The target is ferritin from Rhodohalobacter.

Target sequence: MLLEKIESLLNDQVQHEFEAGNWYLAMSSWAEVNGFHGTANFFLEQSKEEQFHAMKIFHYINDRDGHAVAPAIAKPDSEFDSIRNLFERGLELEQENTRKIDNLVEAAKEAKDNATHQFLQWYVDEQVEEEDLFRTILDKLNILGEKGPGLYMLDQELGQRQGDLPENGNGEETE

Starting binder sequence: MSGLSKAERKAARKAIRRRELAALAARMNRVFDRLDEIREEHPGGEVDRIVKALEDEALEAYRPLYQRISPL

A model of the two together, with the target as the first chain:
């Protein structure tokens, strides 16, 4: 069902999604230790979303009669320079993931794998939203500064986010 | 009749709003810096308590300004 090359690239993407989840988990812990509980919650929810993204690909591979492989996961950095640095690194992670999704889309087109191309469009849309989220947060930091009441209020706003859940809409029931 | 497109006019208005909000945020940051200095000079006493109450009030006045920045 899946060409070997497509199956291999999809398994690589499973690994990358799990690794992104671990990066966001590390950022969550850093924020918590540094007293930014709302930011910690934001990154914990982002970590959960990346795990959902990984499992969505994992199941798709099996649905196409492929062998989904549980990957090794590289250890992320545990130290960061600032709240801004968390979001700068997060944007870099999302931009790299966008490039990987785009490469998968091109590979699916070259293989004439219409099912995989269609499956990946969900990720294409998701990456647009993820990059916009991180850019919006960085823009707010540019307006507010990295100290003072604006940062406190940004932290509160981040703590109120639920991660805006395509995972609820992606056929998984949370209750 | 400006020489600007609809998109260019929207971008200009957004830039003006962002500049105005950043200027207000910078002024508020200076106010909070000054209040923090006073509290550090007078720890644990009447001045500290009064200045903390002023900080709390100033934070609540700042909240509507913050809410005018685009939500996440």
């Amino acid at each position: 069902m899946l060409l070997e090359k497509i199956e291999s690239l999809l398994n690589d993407q499973v690994q990358h999604e799990f690794e992104a989840g671990n990066w966001y988990l590390a950022m969550s812990s850093w924020a918590e230790v540094n007293g930014f509980h709302g930011t910690a919650n934001f990154f914990l929810e982002q970590s959960k979303e990346e795990q959902f993204h990984a499992m969505k690909i994992f199941h798709y591979i099996n649905d196409r009669d492929g062998h989904a492989v549980a990957p090794a996961i590289a250890k992320p950095d545990s130290e960061f320079d600032s709240i801004r640095n968390l979001f700068e690194r997060g944007l870099e992670l999302e931009q790299e993931n966008t490039r990987k999704i785009d490469n998968l889309v091109e590979a699916a087109k070259e293989a004439k794998d219409n099912a995989t191309h269609q499956f990946l469009q969900w990720y294409v849309d998701e990456q647009v939203e993820e990059e916009d989220l991180f850019r919006t947060i960085l823009d707010k930091l540019n307006i507010l500064g990295e100290k003072g009441p604006g940062l406190y209020m940004l932290d509160q706003e981040l703590g109120q986010r639920q991660g805006d859940l395509p995972e609820n809409g992606n056929g998984e029931e949370t209750e | 009749m400006s020489g600007l497109s609809k998109a260019e006019r929207k971008a200009a208005r957004k830039a003006i709003r962002r500049r105005e909000l950043a200027a207000l945020a910078a002024r508020m940051n200076r106010v909070f810096d000054r209040l923090d200095e006073i509290r550090e000079e007078h720890p644990g006493g009447e001045v500290d308590r009064i200045v903390k109450a002023l900080e709390d009030e100033a934070l609540e006045a700042y909240r509507p300004l913050y809410q005018r920045i685009s939500p996440l």

All structures and effects on binding described here are computed, and none has been tested by experiment.

## Trial 1: Y66F and I69E

Both mutations lie in the second helix of the starting binder, which serves as the template, the best design so far. Tyr66 contacts target Lys140, Leu144, Met153 and Leu154 and hydrogen-bonds to Glu157 and the Leu154 backbone, while Ile69 rests against target Lys140, Ile143 and Leu144.

The pair weakens predicted affinity and is dropped. The variant has no reliable pose, but losing the tyrosine hydroxyl or placing a charge beside hydrophobic residues could each be costly.

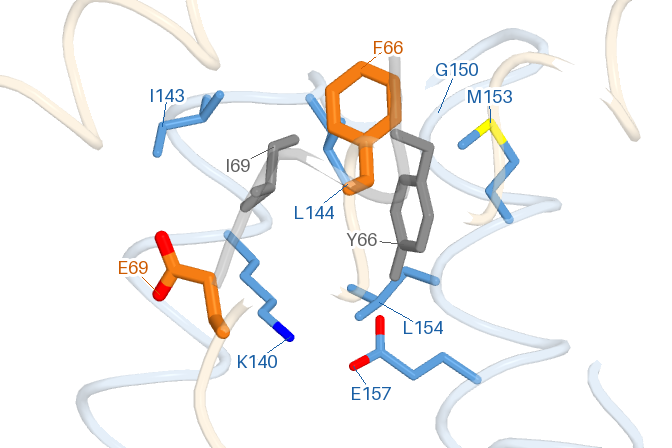
Y66F and I69E near target Lys140, Leu144 and Glu157, with old side chains in gray, new ones in orange and target residues in blue. Dashes in these pictures mark polar contacts in a single prediction; the text follows the consensus of the predictions, so the two can differ.

## Trial 2: E40K, R63W and R68A

In the binder's second helix, Arg63 lies against target Met153. Glu40 in the first helix and Arg68 in the second have no lasting target contact.

These mutations boost predicted binding, and all three enter the template. Trp63 still meets Met153, while Lys40 and Ala68 stay off the interface. Binder Asn29 gains contact with target Gly148, and binder Leu59 loses Met153. A broad indole ring may cover methionine better than arginine does, though its share of the gain is not isolated.

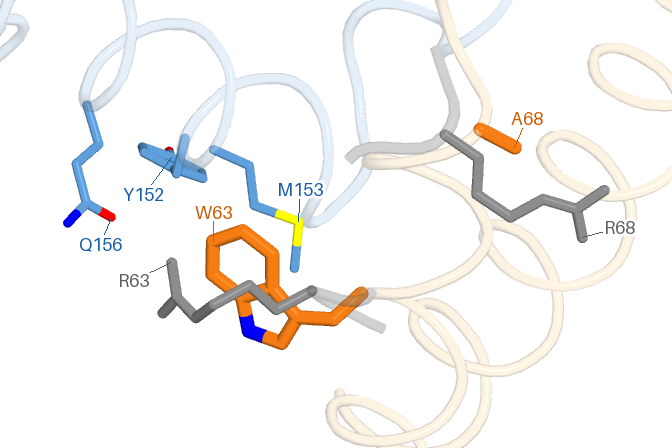
R63W and R68A, with target Tyr152, Met153 and Gln156.

## Trial 3: L21I, N29G and L72I

On the binder's first helix, Leu21 grazes target Ile143, and Asn29 touches target Gly148 and hydrogen-bonds to the Leu144 backbone. The terminal Leu72 contacts target Ile137, Lys140 and Leu158, with a backbone hydrogen bond to Glu157.

After these mutations, predicted affinity is much lower, so the template stands. No dependable pose emerges. Glycine removes the asparagine side chain and tends to destabilize helices, which may contribute.

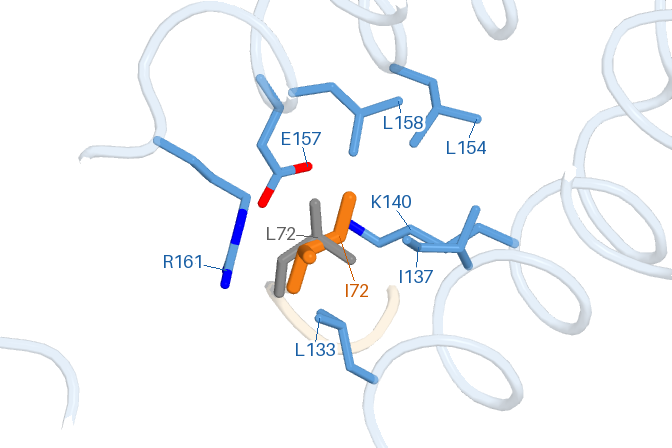
L72I among target Ile137, Lys140, Glu157 and Leu158.

## Trial 4: N29Q, L59K and Y62T

Binder Asn29 again starts beside target Leu144 and Gly148. On the second helix, Leu59 contacts target Pro149, and Tyr62 covers target Pro149, Gly150 and Met153.

Relative to the template, predicted affinity falls sharply, and the mutations are discarded. The binder cannot be placed with confidence. A charged lysine and a small threonine are probably poor partners for this nonpolar patch.

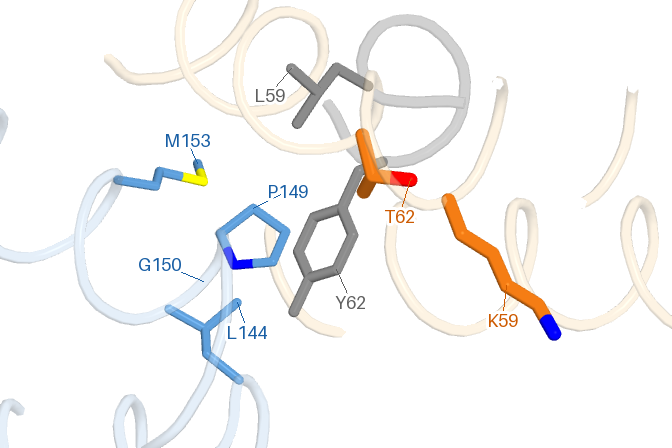
Y62T and L59K beside target Pro149, Gly150 and Met153.

## Trial 5: F32H, Y62R and L72P

Binder Phe32, in the first helix, shares target Pro149 with Tyr62. Leu72 sits against target Ile137, Lys140, Glu157 and Leu158.

This combination greatly weakens modeled affinity and is not kept. With the pose uncertain, one possible explanation is that both rings around Pro149 give way to more polar groups. Proline also removes a backbone NH at the binder's tip.

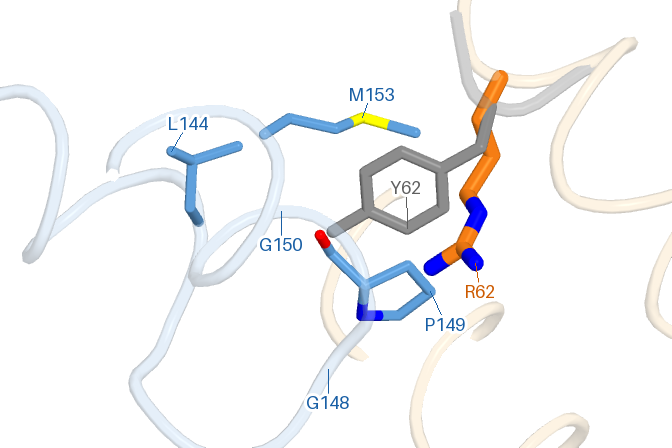
Y62R, laid onto the template's pose, near target Pro149, Gly150 and Met153.

## Trial 6: R18H, Y62I and L72M

Arg18, on the binder's first helix, forms a salt bridge with target Asp139 and leans on Ile143. Tyr62 covers target Pro149, Gly150 and Met153, and Leu72 lies by target Ile137 and Leu158.

The effect is a large drop in predicted binding, leaving the template unchanged. No clear binding mode is found. Histidine is short and mostly neutral, so it is unlikely to keep the salt bridge, and isoleucine lacks the flat face of Tyr62.

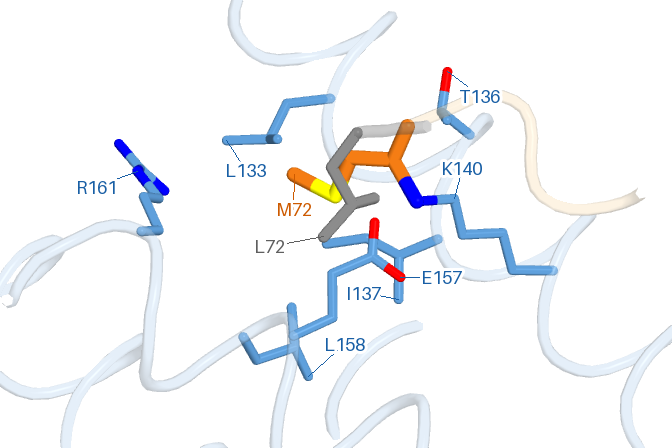
L72M among target Ile137, Lys140, Glu157 and Leu158.

## Trial 7: L21Q and Y66R

Binder Leu21 only brushes target Ile143. Tyr66 nestles against target Leu144, Met153 and Leu154, hydrogen-bonding to Glu157 and the neighboring backbone.

After this pair, expected affinity is far lower, and neither mutation is retained. The pose is unresolved. Arginine could in principle pair with Glu157, but probably replaces the ring's hydrophobic contacts poorly.

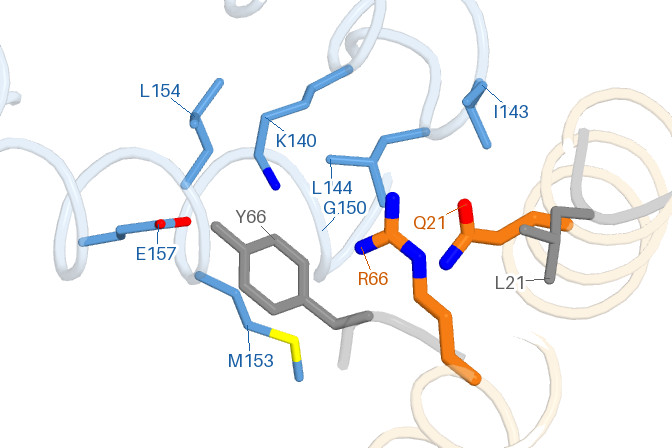
Y66R and L21Q, laid onto the template's pose, near target Ile143, Leu144, Met153 and Glu157.

## Trial 8: E20L and P71A

Glu20, in the binder's first helix, makes no consistent target contact. Pro71, at the end of the second, skims target Thr136, Lys140 and Glu157.

Predicted affinity rises greatly over the template, which takes on both mutations. Neither new residue holds a steady contact, but the pose shifts. Binder Leu21 now meets target Ile143 and Leu144, and binder Met28 reaches Pro149. Binder Ala22 loses Ile143, and Asn29 loses Gly148 and its hydrogen bond to Leu144.

The benefit seems indirect. Leucine and alanine both favor helices and may help the binder settle differently, although the contacts do not establish this.

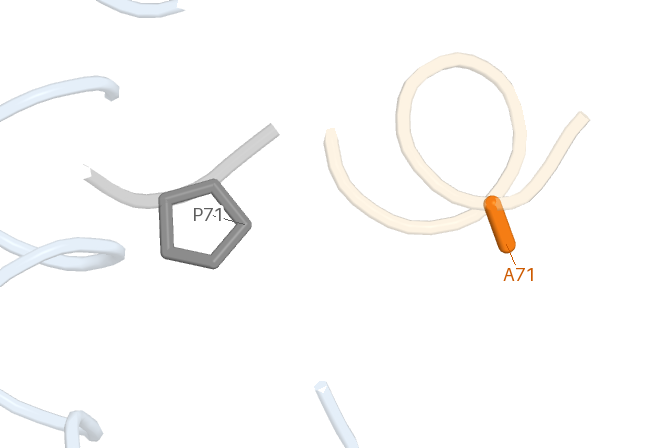
P71A, with the old binder laid onto the new pose and no target residue close enough to draw.

## Trial 9: M28Q, F32V and W63Y

In the shifted pose, first-helix Met28 contacts target Pro149 and Met153, and Phe32 also meets Pro149. Binder Trp63 now spans target Met153, Gln156, Glu157 and Gln160.

The set severely weakens predicted affinity and is dropped. No trustworthy pose results. Each replacement is smaller or more polar, so reduced hydrophobic cover over Pro149 and Met153 is a plausible cause.

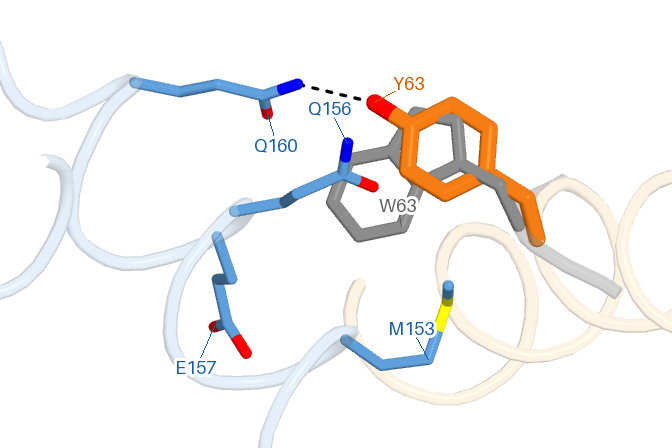
W63Y beside target Met153, Gln156, Glu157 and Gln160.

## Trial 10: M28S, L59Y and Y66L

All three original binder residues touch target Met153. Met28 also contacts Pro149, Leu59 contacts Pro149 and Tyr152, and Tyr66 meets Leu144 and hydrogen-bonds to Glu157.

These mutations cut predicted binding steeply, and the template stays. The complex is too uncertain to read contacts from. Serine may leave a gap, tyrosine may crowd the space at 59, and leucine cannot make Tyr66's hydrogen bond.

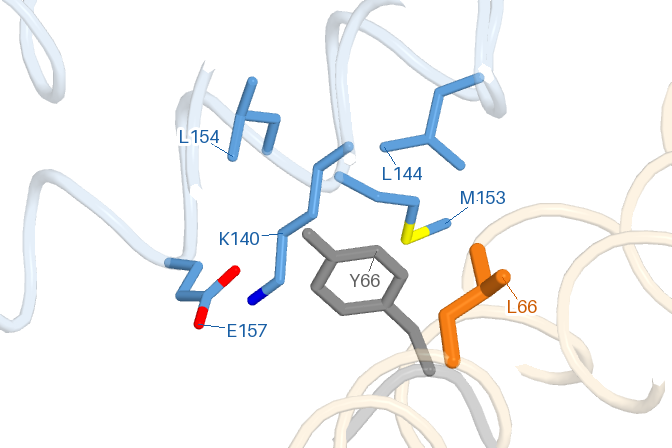
Y66L, laid onto the template's pose, near target Leu144, Met153 and Glu157.

## Trial 11: M28K and Y62I

Binder Met28 lies across target Pro149 and Met153, whereas Tyr62 now has only glancing contact with Met153.

After the two mutations, modeled affinity is much lower, so both are discarded. There is no convincing pose. Lysine would bring charge into a nonpolar patch, and β-branched isoleucine may fit the binder's helix less well than a ring.

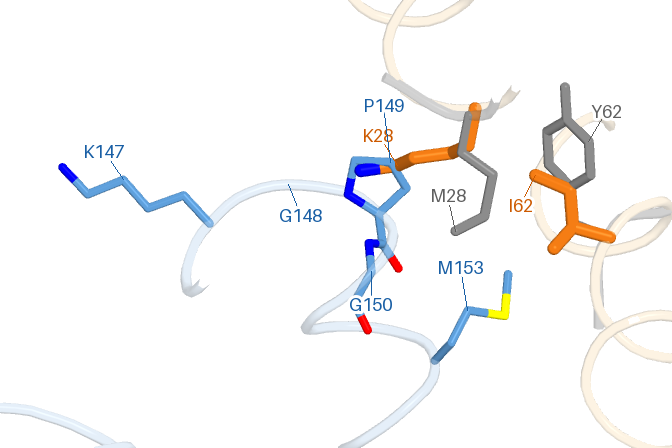
M28K and Y62I, laid onto the template's pose, near target Pro149 and Met153.

## Trial 12: R18Y, Y62F and S70E

Binder Arg18 pairs with target Asp139 and contacts Ile143. Tyr62 grazes target Met153, and Ser70, late in the second helix, lightly touches target Lys140 and Glu157.

Against the template, predicted affinity increases, and all three mutations are carried forward. Tyr18 rests on Asp139 and Ile143, replacing the salt bridge with a hydrogen bond, while Phe62 stays at the edge of Met153. Glu70 lies along Lys140 and forms a salt bridge with it, although the like-charged Glu157 is close. The ring at 18 and the new charge pair may both help.

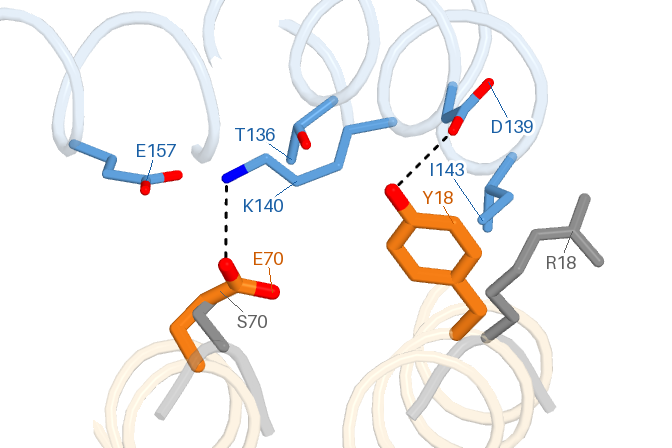
R18Y and S70E with target Asp139, Lys140, Ile143 and Glu157.

## Trial 13: F32V and L59K

Binder Phe32 contacts target Pro149, and Leu59 sits among target Pro149, Tyr152 and Met153.

The pair markedly weakens predicted affinity and is not adopted. Val32 still reaches Pro149, but Lys59 keeps only Tyr152. The likely cost is thinner hydrophobic packing around the proline and methionine.

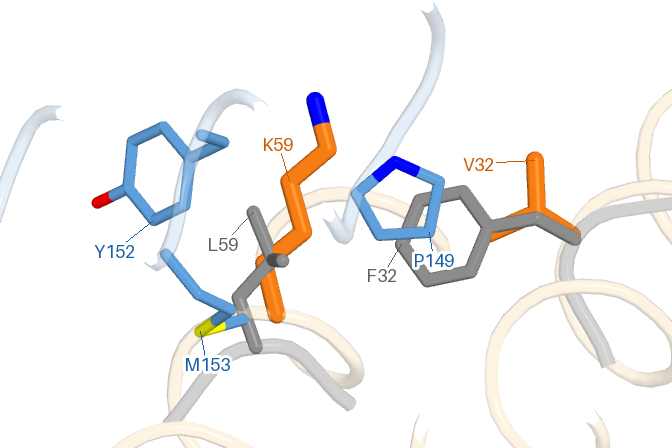
L59K and F32V around target Pro149, Tyr152 and Met153.

## Trial 14: L59I, F62A and Y66K

Along the binder's second helix, Leu59 contacts target Pro149, Tyr152 and Met153, and Phe62 brushes Met153. Tyr66 meets target Leu144 and Met153 and hydrogen-bonds to Glu157.

The result is much weaker predicted binding, and the template holds. Ile59 and Ala62 make only faint contacts. Lys66 keeps Met153 and forms a salt bridge with Glu157 but loses Leu144, while binder Leu24 replaces Met28 against Met153. The salt bridge apparently cannot offset the looser packing.

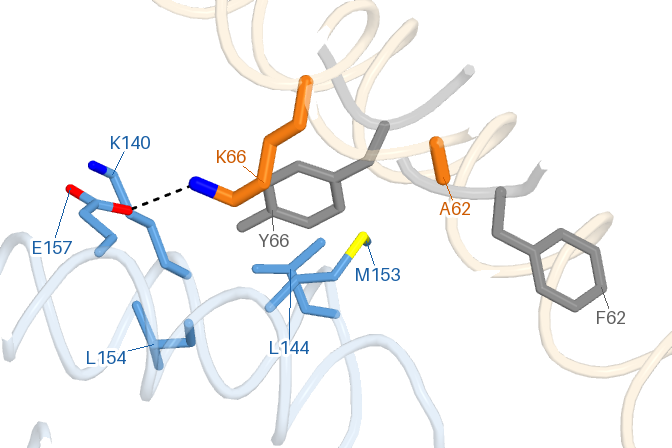
Y66K and F62A near target Leu144, Met153 and Glu157.

## Trial 15: Y18L, F32K and L59I

Binder Tyr18 hydrogen-bonds to target Asp139 and rests on Ile143. Phe32 and Leu59 share target Pro149, with Leu59 also touching Tyr152 and Met153.

After these mutations, predicted affinity is far lower, and none is kept. Leu18 retains the packing without the hydrogen bond, Lys32 lies against target Gly148 and Pro149, and Ile59 keeps only Tyr152. Binder Lys14 gains a hydrogen bond to target Thr136, while Trp63 loses Gln160. Isoleucine again makes poorer contact, suggesting that shape matters at 59 as well as hydrophobicity.

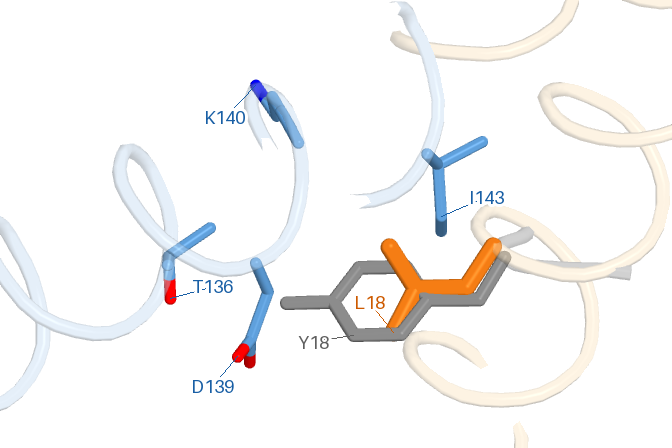
Y18L beside target Asp139 and Ile143.

## Trial 16: F62L, W63R and E70Y

Binder Phe62 skims target Met153, Trp63 extends from Met153 to Gln160, and Glu70 pairs with target Lys140.

Predicted affinity drops far below the template's, so the set is discarded. The variant gives no reliable pose. Losing the indole and the salt bridge could each contribute, and the return to arginine is consistent with trial 2.

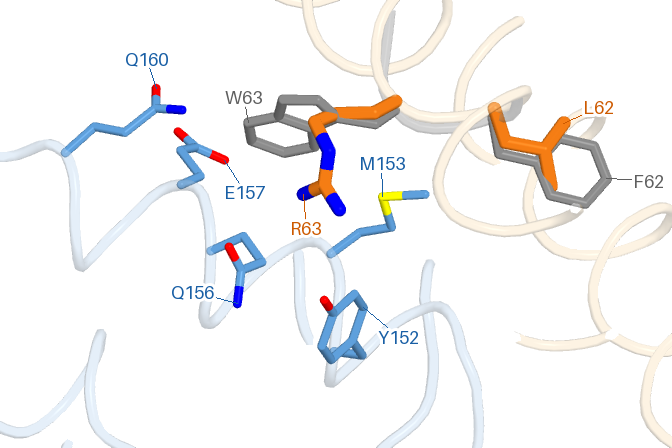
W63R and F62L near target Met153, Gln156, Glu157 and Gln160.

## Trial 17: Y18R and A25V

Binder Tyr18 contacts target Asp139 and Ile143, hydrogen-bonding to the former. Ala25, further along the first helix, faces target Leu144.

This pair strongly weakens predicted affinity and is dropped. Arg18 restores the Asp139 salt bridge and keeps Ile143, and Val25 still touches Leu144, so the contacts do not explain the loss. Valine may be too bulky here, or tyrosine may simply fit better at 18.

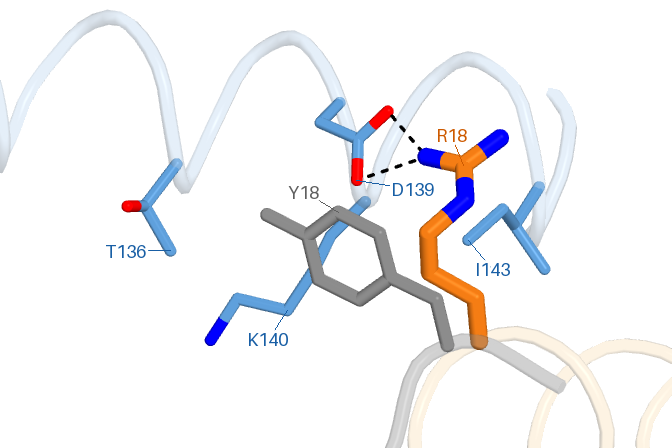
Y18R beside target Asp139 and Ile143.

## The best design and what the target favors

The best design comes from trial 12 and carries R18Y, E20L, E40K, Y62F, R63W, R68A, S70E and P71A. Its interface is modeled with confidence, and its predicted binding is far better than the starting binder's.

Final binder sequence: MSGLSKAERKAARKAIRYRLLAALAARMNRVFDRLDEIRKEHPGGEVDRIVKALEDEALEAFWPLYQAIEAL

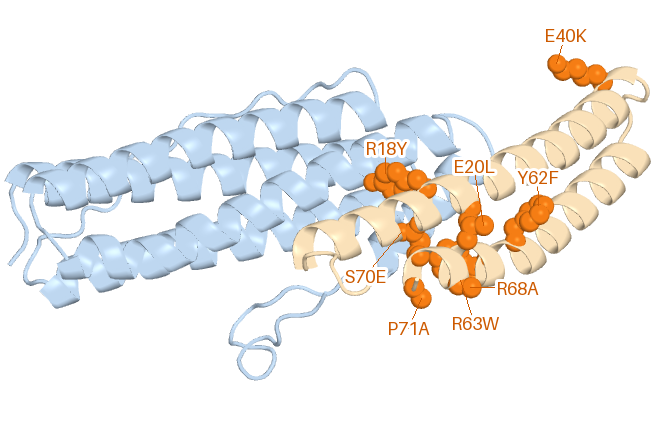
The final complex, with the target pale blue, the binder pale orange and side chains that differ from the start shown as orange spheres.

The predictions favor close hydrophobic cover of target Pro149, Tyr152 and Met153, supplied by binder Met28, Phe32, Leu59 and a broad ring at Trp63. Target Leu144 is met by the small Ala25 and by Tyr66, whose hydroxyl also reaches Glu157. Toward the edge, the favored design pairs Tyr18 with target Asp139 and Ile143, and Glu70 with Lys140. Helix-forming residues at 20 and 71 appear useful even without steady contacts.

Every trial changes several residues, so preferences at single positions remain inferences. The predictions argue against smaller, polar or charged residues at 28 and 32, against replacing Leu59 even with isoleucine, and against giving up Trp63 or Tyr66. They also favor keeping an aromatic ring at 62, despite its slight contact, and avoiding salt bridges that come at the expense of hydrophobic packing.